A binder for this site on the DUF3277 family protein from Silvanigrellales had to cover a largely nonpolar surface, rich in isoleucine, valine and proline, while accommodating the charged side chains and exposed backbone around it. Burying nonpolar groups is generally favorable, but polar groups stripped of water need new partners.

The target sequence was: MAIATYSPKDVKVIIGIAPMIGFADGSFVDIEFNEEAFKPFTGADGNHARTKNANESGKITIKLSQTSPCNDILSVIHNVDRETGNGIVPIIIKDNYGTTLVVGAECYIEKSPKIGYGKEIEAREWVFYVAKLKMHLGGNNVYGQLYDGGNK

The starting design, a helical minibinder of 94 residues, was: SDSLEEKMEEALQAMAPPSPGKAKEIAAGIREIFREYGLPPAEEFQRAFAKASYEDKVEIVRKANKLLRAFENGDESALEAAEELAEKLREVFQ

Structure prediction before any mutation:
Amino acid sequence: MAIATYSPKDVKVIIGIAPMIGFADGSFVDIEFNEEAFKPFTGADGNHARTKNANESGKITIKLSQTSPCNDILSVIHNVDRETGNGIVPIIIKDNYGTTLVVGAECYIEKSPKIGYGKEIEAREWVFYVAKLKMHLGGNNVYGQLYDGGNK
Amino acid sequence: SDSLEEKMEEALQAMAPPSPGKAKEIAAGIREIFREYGLPPAEEFQRAFAKASYEDKVEIVRKANKLLRAFENGDESALEAAEELAEKLREVFQ
């Protein structure tokens, strides 16, 4: 069995027209649906059903180093949005060492980072609301290599 | 909201069962739009954007938003918006 390798530098994040660089240490991208996809129901006679939730919204949190040049463009996107209401952008996230793909066609900055300055470089957390979150969660390409003849 | 979202949704659905090549094709399509209209590589873009005046930063973002909206709507003005953005970027990034 081959040892799987994951590199954070092979996770690509594109927001609007801008590819993101200069991520913070540790967990730098978080993606989640806001609500559960289905709600179970059990009737009084013991029958089972479920309702499908039409709400496919989610949140994407991007953590940039305070030194990242991308803080500039995200700040301007957010400021223009505050002034004009025009700041809805697409977001694409792809893991190039795997098959994970996340797409949000209509996203906006819901929460800009809390800012602090100290002796250490700090993370800046940009929170995006995603109206319709689409994701395919895949594994690492090493396991795909075992099934796919060793290609990345 | 349909054209860009449709491309992204089609690519997501086409990747089930997953195909890394298909995800790369969509990302390449977005980059091709930027390359066709003279946009610089990502790192050069970010470095140059950071150095631009605030007024130029705002104008670049407004033109980018106009392009993205025109693209989403399948609007014929998307080519015109892309040329406007490219011209502004050449002006600012010199």
């Amino acid at each position: 069995m081959a040892i799987a390798t994951y590199s954070p530098k092979d996770v690509k994040v594109i927001i609007g027209i801008a590819p993101m660089i200069g991520f913070a240490d540790g967990s730098f991208v978080d993606i989640e649906f806001n609500e559960e996809a289905f709600k179970p129901f059990t009737g009084a006679d013991g029958n089972h059903a479920r309702t499908k939730n039409a709400n496919e919204s989610g949140k994407i949190t991007i953590k940039l180093s305070q030194t990242s040049p991308c803080n500039d463009i995200l700040s301007v996107i957010h400021n223009v949005d505050r002034e004009t209401g025009n700041g809805i952008v697409p977001i694409i996230i792809k893991d190039n060492y795997g098959t994970t793909l996340v797409v949000g066609a209509e996203c906006y900055i819901e929460k800009s980072p809390k800012i602090g300055y100290g002796k250490e470089i700090e993370a800046r957390e940009w929170v995006f609301y995603v109206a319709k979150l689409k994701m395919h969660l895949g594994g690492n390409n090493v396991y795909g290599q075992l099934y796919d003849g060793g290609n990345k | 909201s349909d054209s860009l979202e449709e491309k992204m949704e089609e690519a997501l659905q086409a990747m089930a069962p997953p195909s890394p090549g298909k995800a790369k094709e969509i990302a390449a399509g977005i980059r091709e739009i930027f390359r066709e209209y003279g946009l610089p590589p990502a790192e050069e873009f970010q470095r140059a954007f950071a150095k631009a005046s605030y007024e130029d930063k705002v104008e670049i973002v407004r033109k980018a938003n106009k392009l993205l909206r025109a693209f989403e709507n399948g609007d014929e003005s998307a080519l015109e918006a892309a040329e406007e953005l490219a011209e502004k970027l050449r002006e600012v990034f010199q």

All structures and binding effects described here were predicted by computation, not measured.

In the starting model, binder helices 3 and 4 lay against the target's helical stretch from Pro69 to Val80 and its neighboring loops, while helix 1 reached target Ile92, Leu101 and Lys134 to His136. A script chose the substitutions, and each trial was compared with the parent, the best design at that point.

Trial 1 changed binder leucine 68 to methionine and leucine 85 to glutamine. Carrying both, the modelled complex appeared far less stable than the parent. Leu68, in helix 4, had rested against target Gly16, Ile17 and Pro90, while Leu85, in helix 5, had only grazed Ile17. The variant could not be placed reliably on the target. A polar glutamine may have disturbed the binder's own packing, or methionine may have fitted poorly, but their effects could not be separated. Neither was kept.

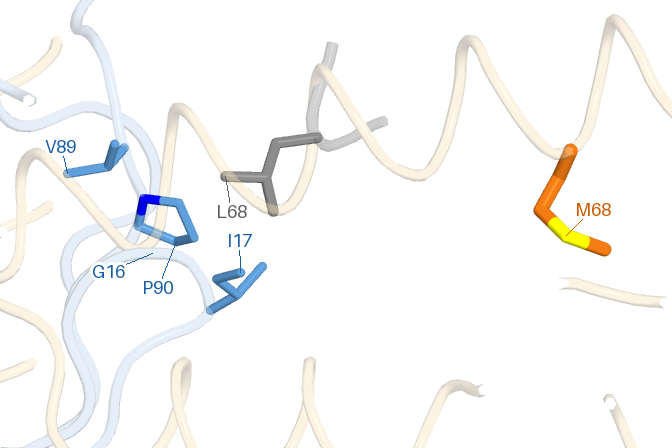
Leucine 68 to methionine is overlaid on the parent's pose, with the old side chain in gray, the new one in orange, and target Gly16, Ile17, Val89 and Pro90 in blue. Here and below, any dashes link polar atoms that lie close in one sampled model; the discussion ignores those that don't recur across predictions.

Applied to the parent in trial 2, phenylalanine 49 to arginine was predicted to disfavor binding strongly. The ring, projecting from helix 3, had covered target Asp72, Ile73 and Val76, and no dependable binding geometry emerged without it. Although arginine could in principle pair with Asp72, it was probably a poor replacement for an aromatic face over aliphatic side chains. Phe49 was retained.

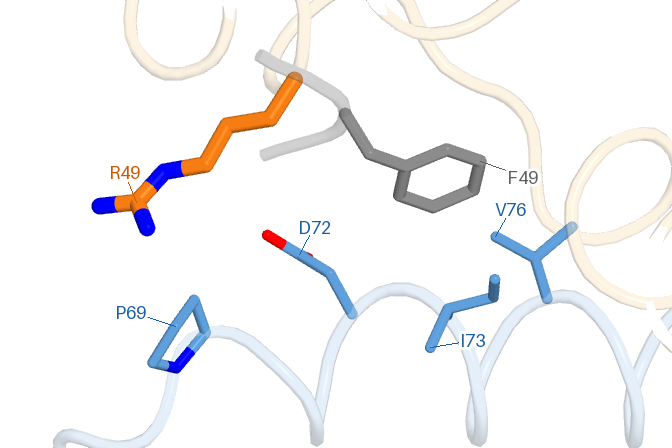
Phenylalanine 49 to arginine is overlaid on the parent's pose beside target Pro69, Asp72, Ile73 and Val76.

In trial 3, lysine 57 to aspartate gave a binder expected to hold the target more loosely. Lys57, in helix 4, had lain against target Val76 and Asp72 and formed a salt bridge with the latter. The variant's placement was uncertain, but aspartate presumably offered less packing surface and set one negative charge against another. The parent was unchanged.

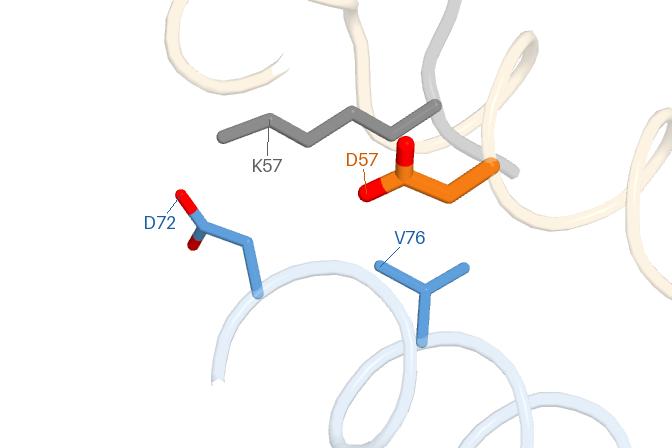
Lysine 57 to aspartate is overlaid on the parent's pose beside target Asp72 and Val76.

With glutamate 72 to arginine, in trial 4, the prediction was that the binder might well bind more avidly. Binder Glu72, in helix 4, had sat near the similarly charged target Glu106, whereas arginine packed against that residue and formed a salt bridge. The binder also shifted: its Lys7, Met8 and Met15 gained contacts with target Ile14, Ile17 and Pro90, respectively, and its Leu68 left Gly16. Replacing repulsion with attraction was the simplest explanation, though the new helix 1 contacts may have contributed. This variant became the parent.

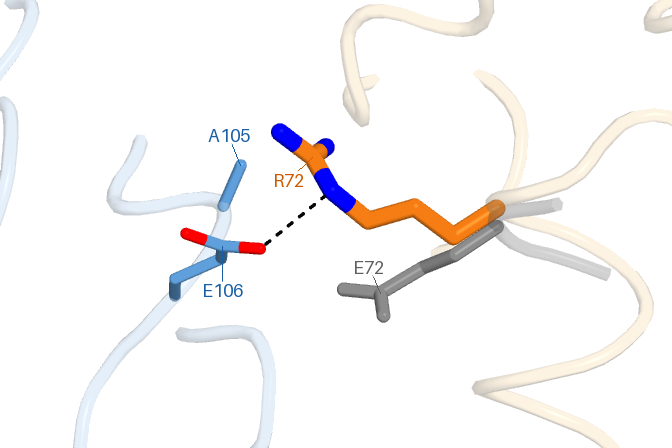
Glutamate 72 to arginine is shown with target Ala105 and Glu106.

In trial 5, the computed effect of alanine 11 to serine on binding was favorable. Ala11, in helix 1, had touched target Ile92, and serine instead formed a hydrogen bond to the backbone of target Gly16. Its hydroxyl likely satisfied a polar group in the loop while adding little bulk. Ser11 was carried forward.

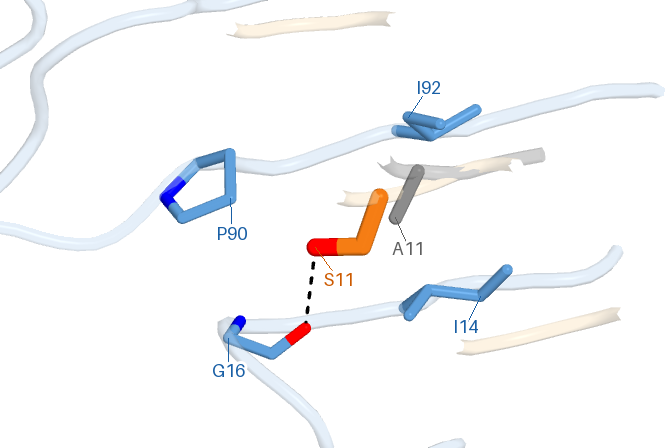
Alanine 11 to serine is shown with target Ile14, Gly16, Pro90 and Ile92.

Carrying serine 11 to methionine, the modelled complex of trial 6 appeared less stable than the parent. Methionine spread across target Ile14, Pro90, Ile91 and Ile92, and binder Ala14 reached target Val103. However, the hydrogen bond to Gly16 disappeared, as did the salt bridge from binder Arg72 to Glu106. The added nonpolar contact apparently did not repay these polar losses, and Ser11 stayed.

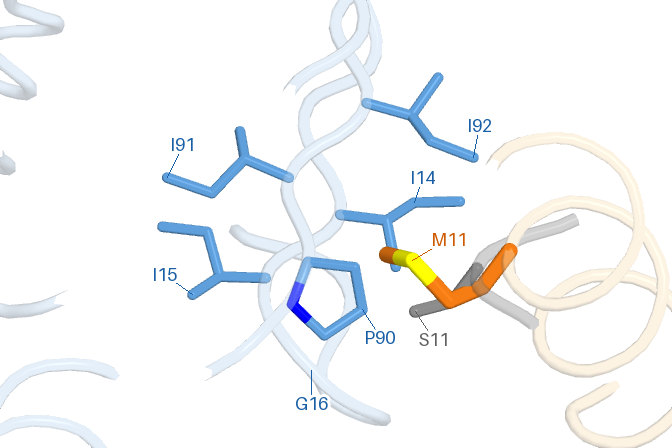
Serine 11 to methionine is shown with target Ile14 to Gly16 and Pro90 to Ile92.

Applied to the parent in trial 7, glutamine 46 to tyrosine was neutral for predicted binding. At this helix 3 position, both residues hydrogen-bonded to the backbone of target Pro19 and lay against Ile21, Pro69 and Cys70. Binder Val58 gained contact with target Val80, while binder Ala50 lost Pro69 and Asp72. The ring seemed to reproduce glutamine's role without a net gain, so the parent stood.

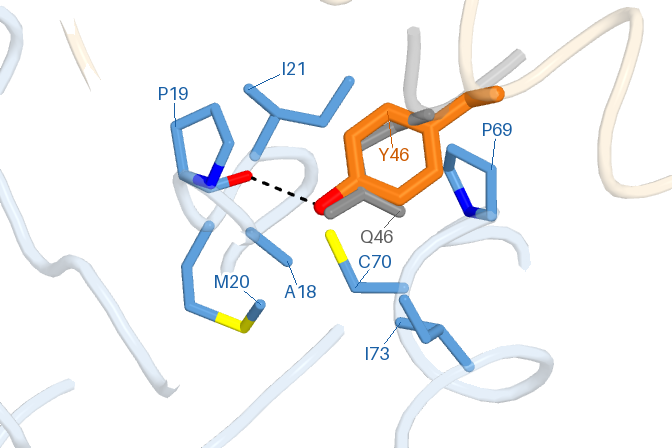
Glutamine 46 to tyrosine is shown with target Pro19, Ile21, Pro69 and Cys70.

In trial 8, glutamine 46 to histidine gave a binder expected to hold the target about as tightly as the parent. Histidine preserved the hydrogen bond to target Pro19 and the same packing partners, and binder Ala50 again withdrew from Pro69 and Asp72. The position thus appeared to accept differently shaped hydrogen-bond donors. Histidine was not adopted.

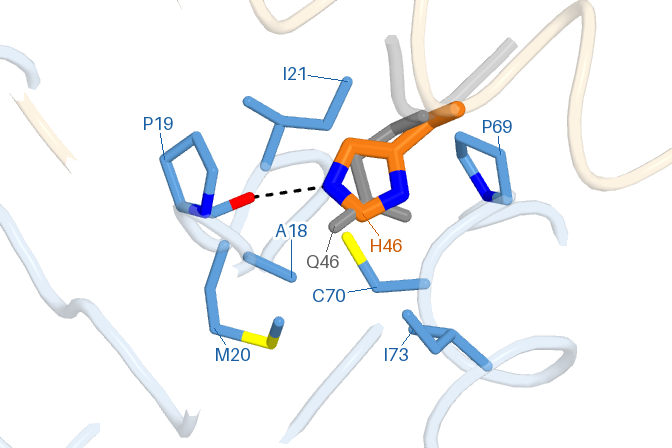
Glutamine 46 to histidine is shown with target Pro19, Ile21, Pro69 and Cys70.

With leucine 68 to methionine and arginine 72 to tyrosine, in trial 9, the prediction was that the binder might well bind less avidly. Met68 kept contact with target Pro90 and added Gly16. Tyr72 still lay against target Glu106 but, being uncharged, formed no salt bridge, and binder Ala50 lost Pro69 and Asp72. The missing charge pair was a plausible cause, although methionine, present also in trial 1, could have shared responsibility. Both substitutions were discarded.

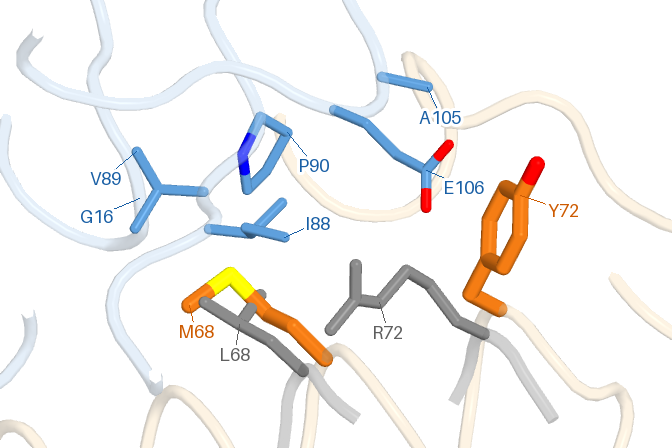
Leucine 68 to methionine and arginine 72 to tyrosine are shown with target Gly16, Pro90, Ala105 and Glu106.

In trial 10, the computed effect of aspartate 2 to glutamate on binding was neutral. In this comparison, neither residue made a persistent target contact from the binder's N-terminal loop, and the charge was conserved. Asp2 remained.

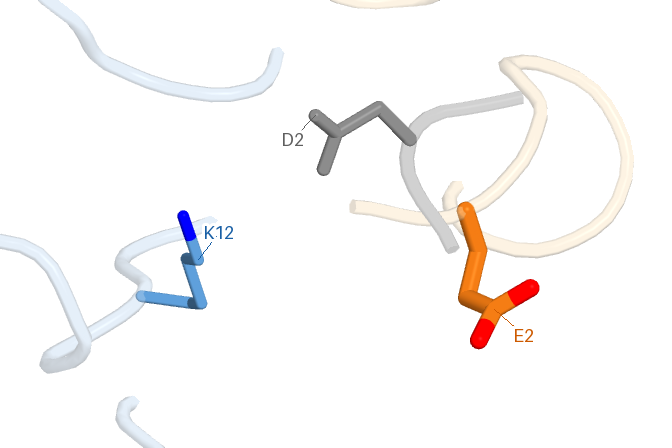
Aspartate 2 to glutamate is shown with target Lys12.

Carrying lysine 7 to valine and glutamine 46 to tyrosine, the modelled complex of trial 11 appeared more stable than the parent. In helix 1, Lys7 had contacted only target Ile14, whereas valine also reached Ile17 and Pro19. Tyr46 kept glutamine's interactions and added packing against Pro19, while binder Ala50 lost Pro69 and Asp72. Tyrosine alone had been neutral on this parent, which suggested that the gain needed the compact, nonpolar valine on this hydrophobic patch. Valine was not tested alone, however, and the two may have cooperated around Pro19. Both were carried forward.

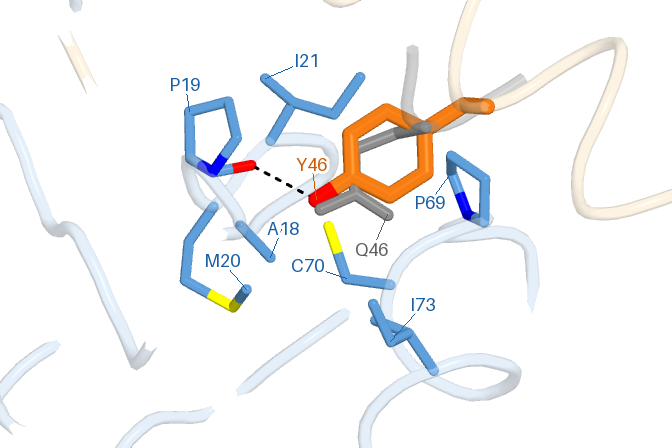
Glutamine 46 to tyrosine is shown with target Ala18 to Ile21, Pro69, Cys70 and Ile73.

Applied to the parent in trial 12, glutamate 10 to aspartate left predicted binding about the same. The shorter helix 1 side chain preserved the salt bridge with target Lys94 and the contact with Ile14, and also touched Ile92. Either acid seemed able to reach the lysine, and Glu10 was retained.

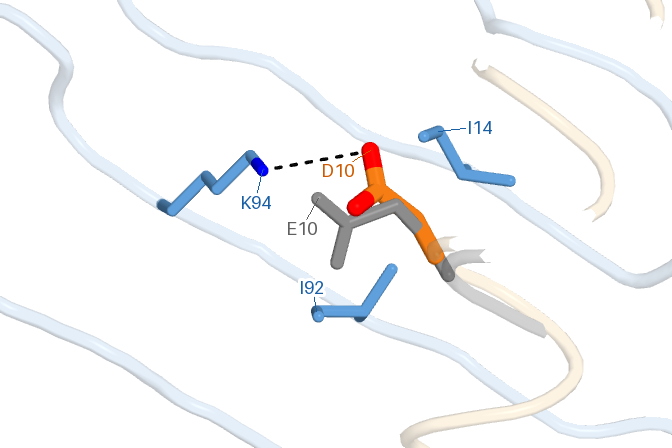
Glutamate 10 to aspartate is shown with target Ile14, Ile92 and Lys94.

In trial 13, glutamate 9 to leucine gave a binder expected to hold the target much as the parent did. Neither residue engaged the target consistently from this helix 1 position, so leucine probably had no target surface to bury. Binder Val7 lost target Ile17 and binder Leu68 lost Gly16, without evident cost. The substitution was not kept.

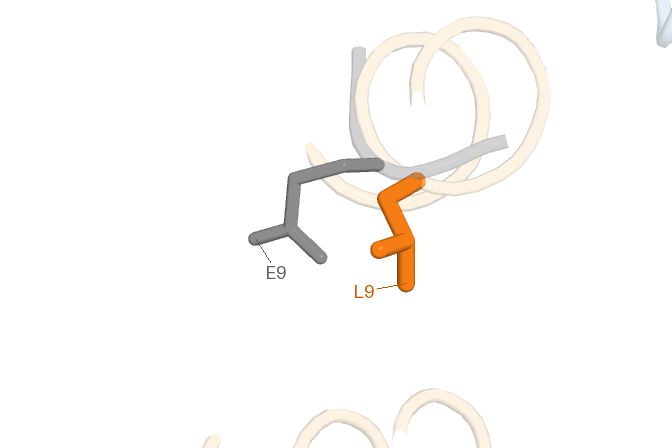
Glutamate 9 to leucine is shown with no target residue near enough to draw.

With glutamate 76 to proline, in trial 14, the prediction was that the binder might well bind as before. This helix 5 position had no lasting target contact in either form. Proline often disrupts helices, but no binding penalty was apparent here. Binder Glu76 stayed.

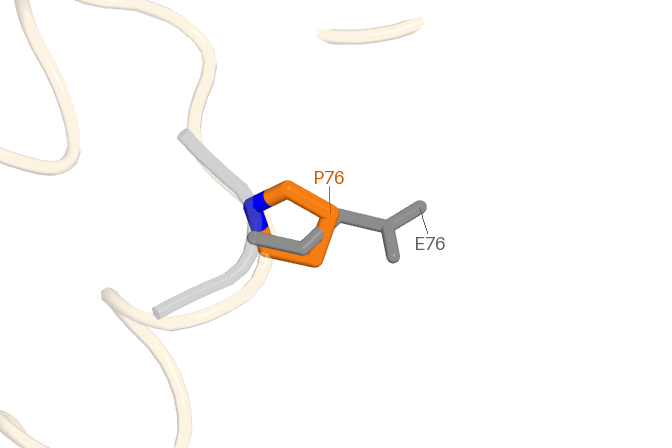
Glutamate 76 to proline is shown with no target residue in drawing range.

In trial 15, the computed effect of valine 58 to alanine on binding was neutral. Both side chains only brushed target Val76 and Val80 from helix 4, so truncation probably removed little useful packing. The hydrogen bond from binder Tyr54 to target Asn79 was lost without a clear penalty. The parent was retained.

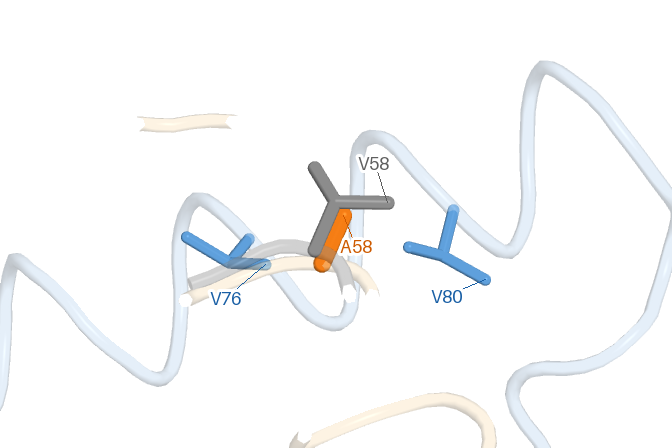
Valine 58 to alanine is shown with target Val76 and Val80.

The best design overall came from trial 11 and combined lysine 7 to valine, alanine 11 to serine, glutamine 46 to tyrosine and glutamate 72 to arginine. Its predicted binding was far better than that of the starting design, and its interface was modelled with confidence.

Its sequence was: SDSLEEVMEESLQAMAPPSPGKAKEIAAGIREIFREYGLPPAEEFYRAFAKASYEDKVEIVRKANKLLRAFRNGDESALEAAEELAEKLREVFQ

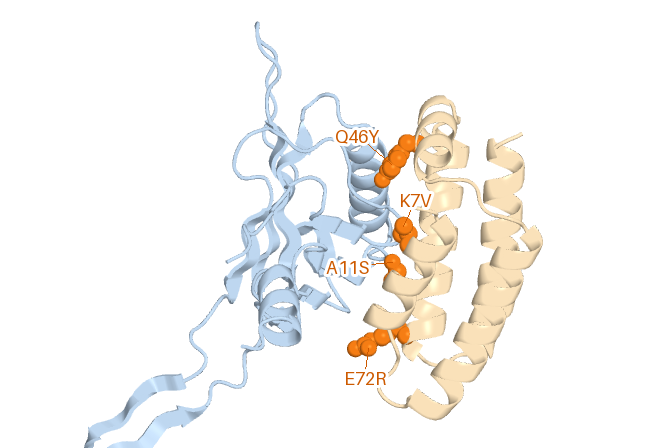
The whole final complex is shown with the target in pale blue, the binder in pale orange and the side chains that differ from the start as orange spheres.

Overall, the predictions favored a nonpolar binder face, with Phe45, Phe49 and Val61 over the target helix bearing Ile73, Val76, Ile77 and Val80. Alongside it, binder Val7 covered target Ile14, Ile17 and Pro19, and binder Leu68 met Gly16 and Pro90. Of these residues, only Phe49 was tested singly. The predictions also favored a small hydrogen-bonding side chain at binder position 11 for the Gly16 backbone, and accepted glutamine, histidine or tyrosine at 46 for the Pro19 backbone. Favored charges complemented the target: Lys57 faced Asp72, Arg72 faced Glu106, and either acid at 10 faced Lys94. Substitutions at peripheral binder positions 2, 9, 58 and 76 made little difference. The models argued against acids at binder positions 57 and 72, arginine in place of the ring at 49, a bulky methionine at 11, and methionine at 68 combined with either glutamine at 85 or tyrosine at 72.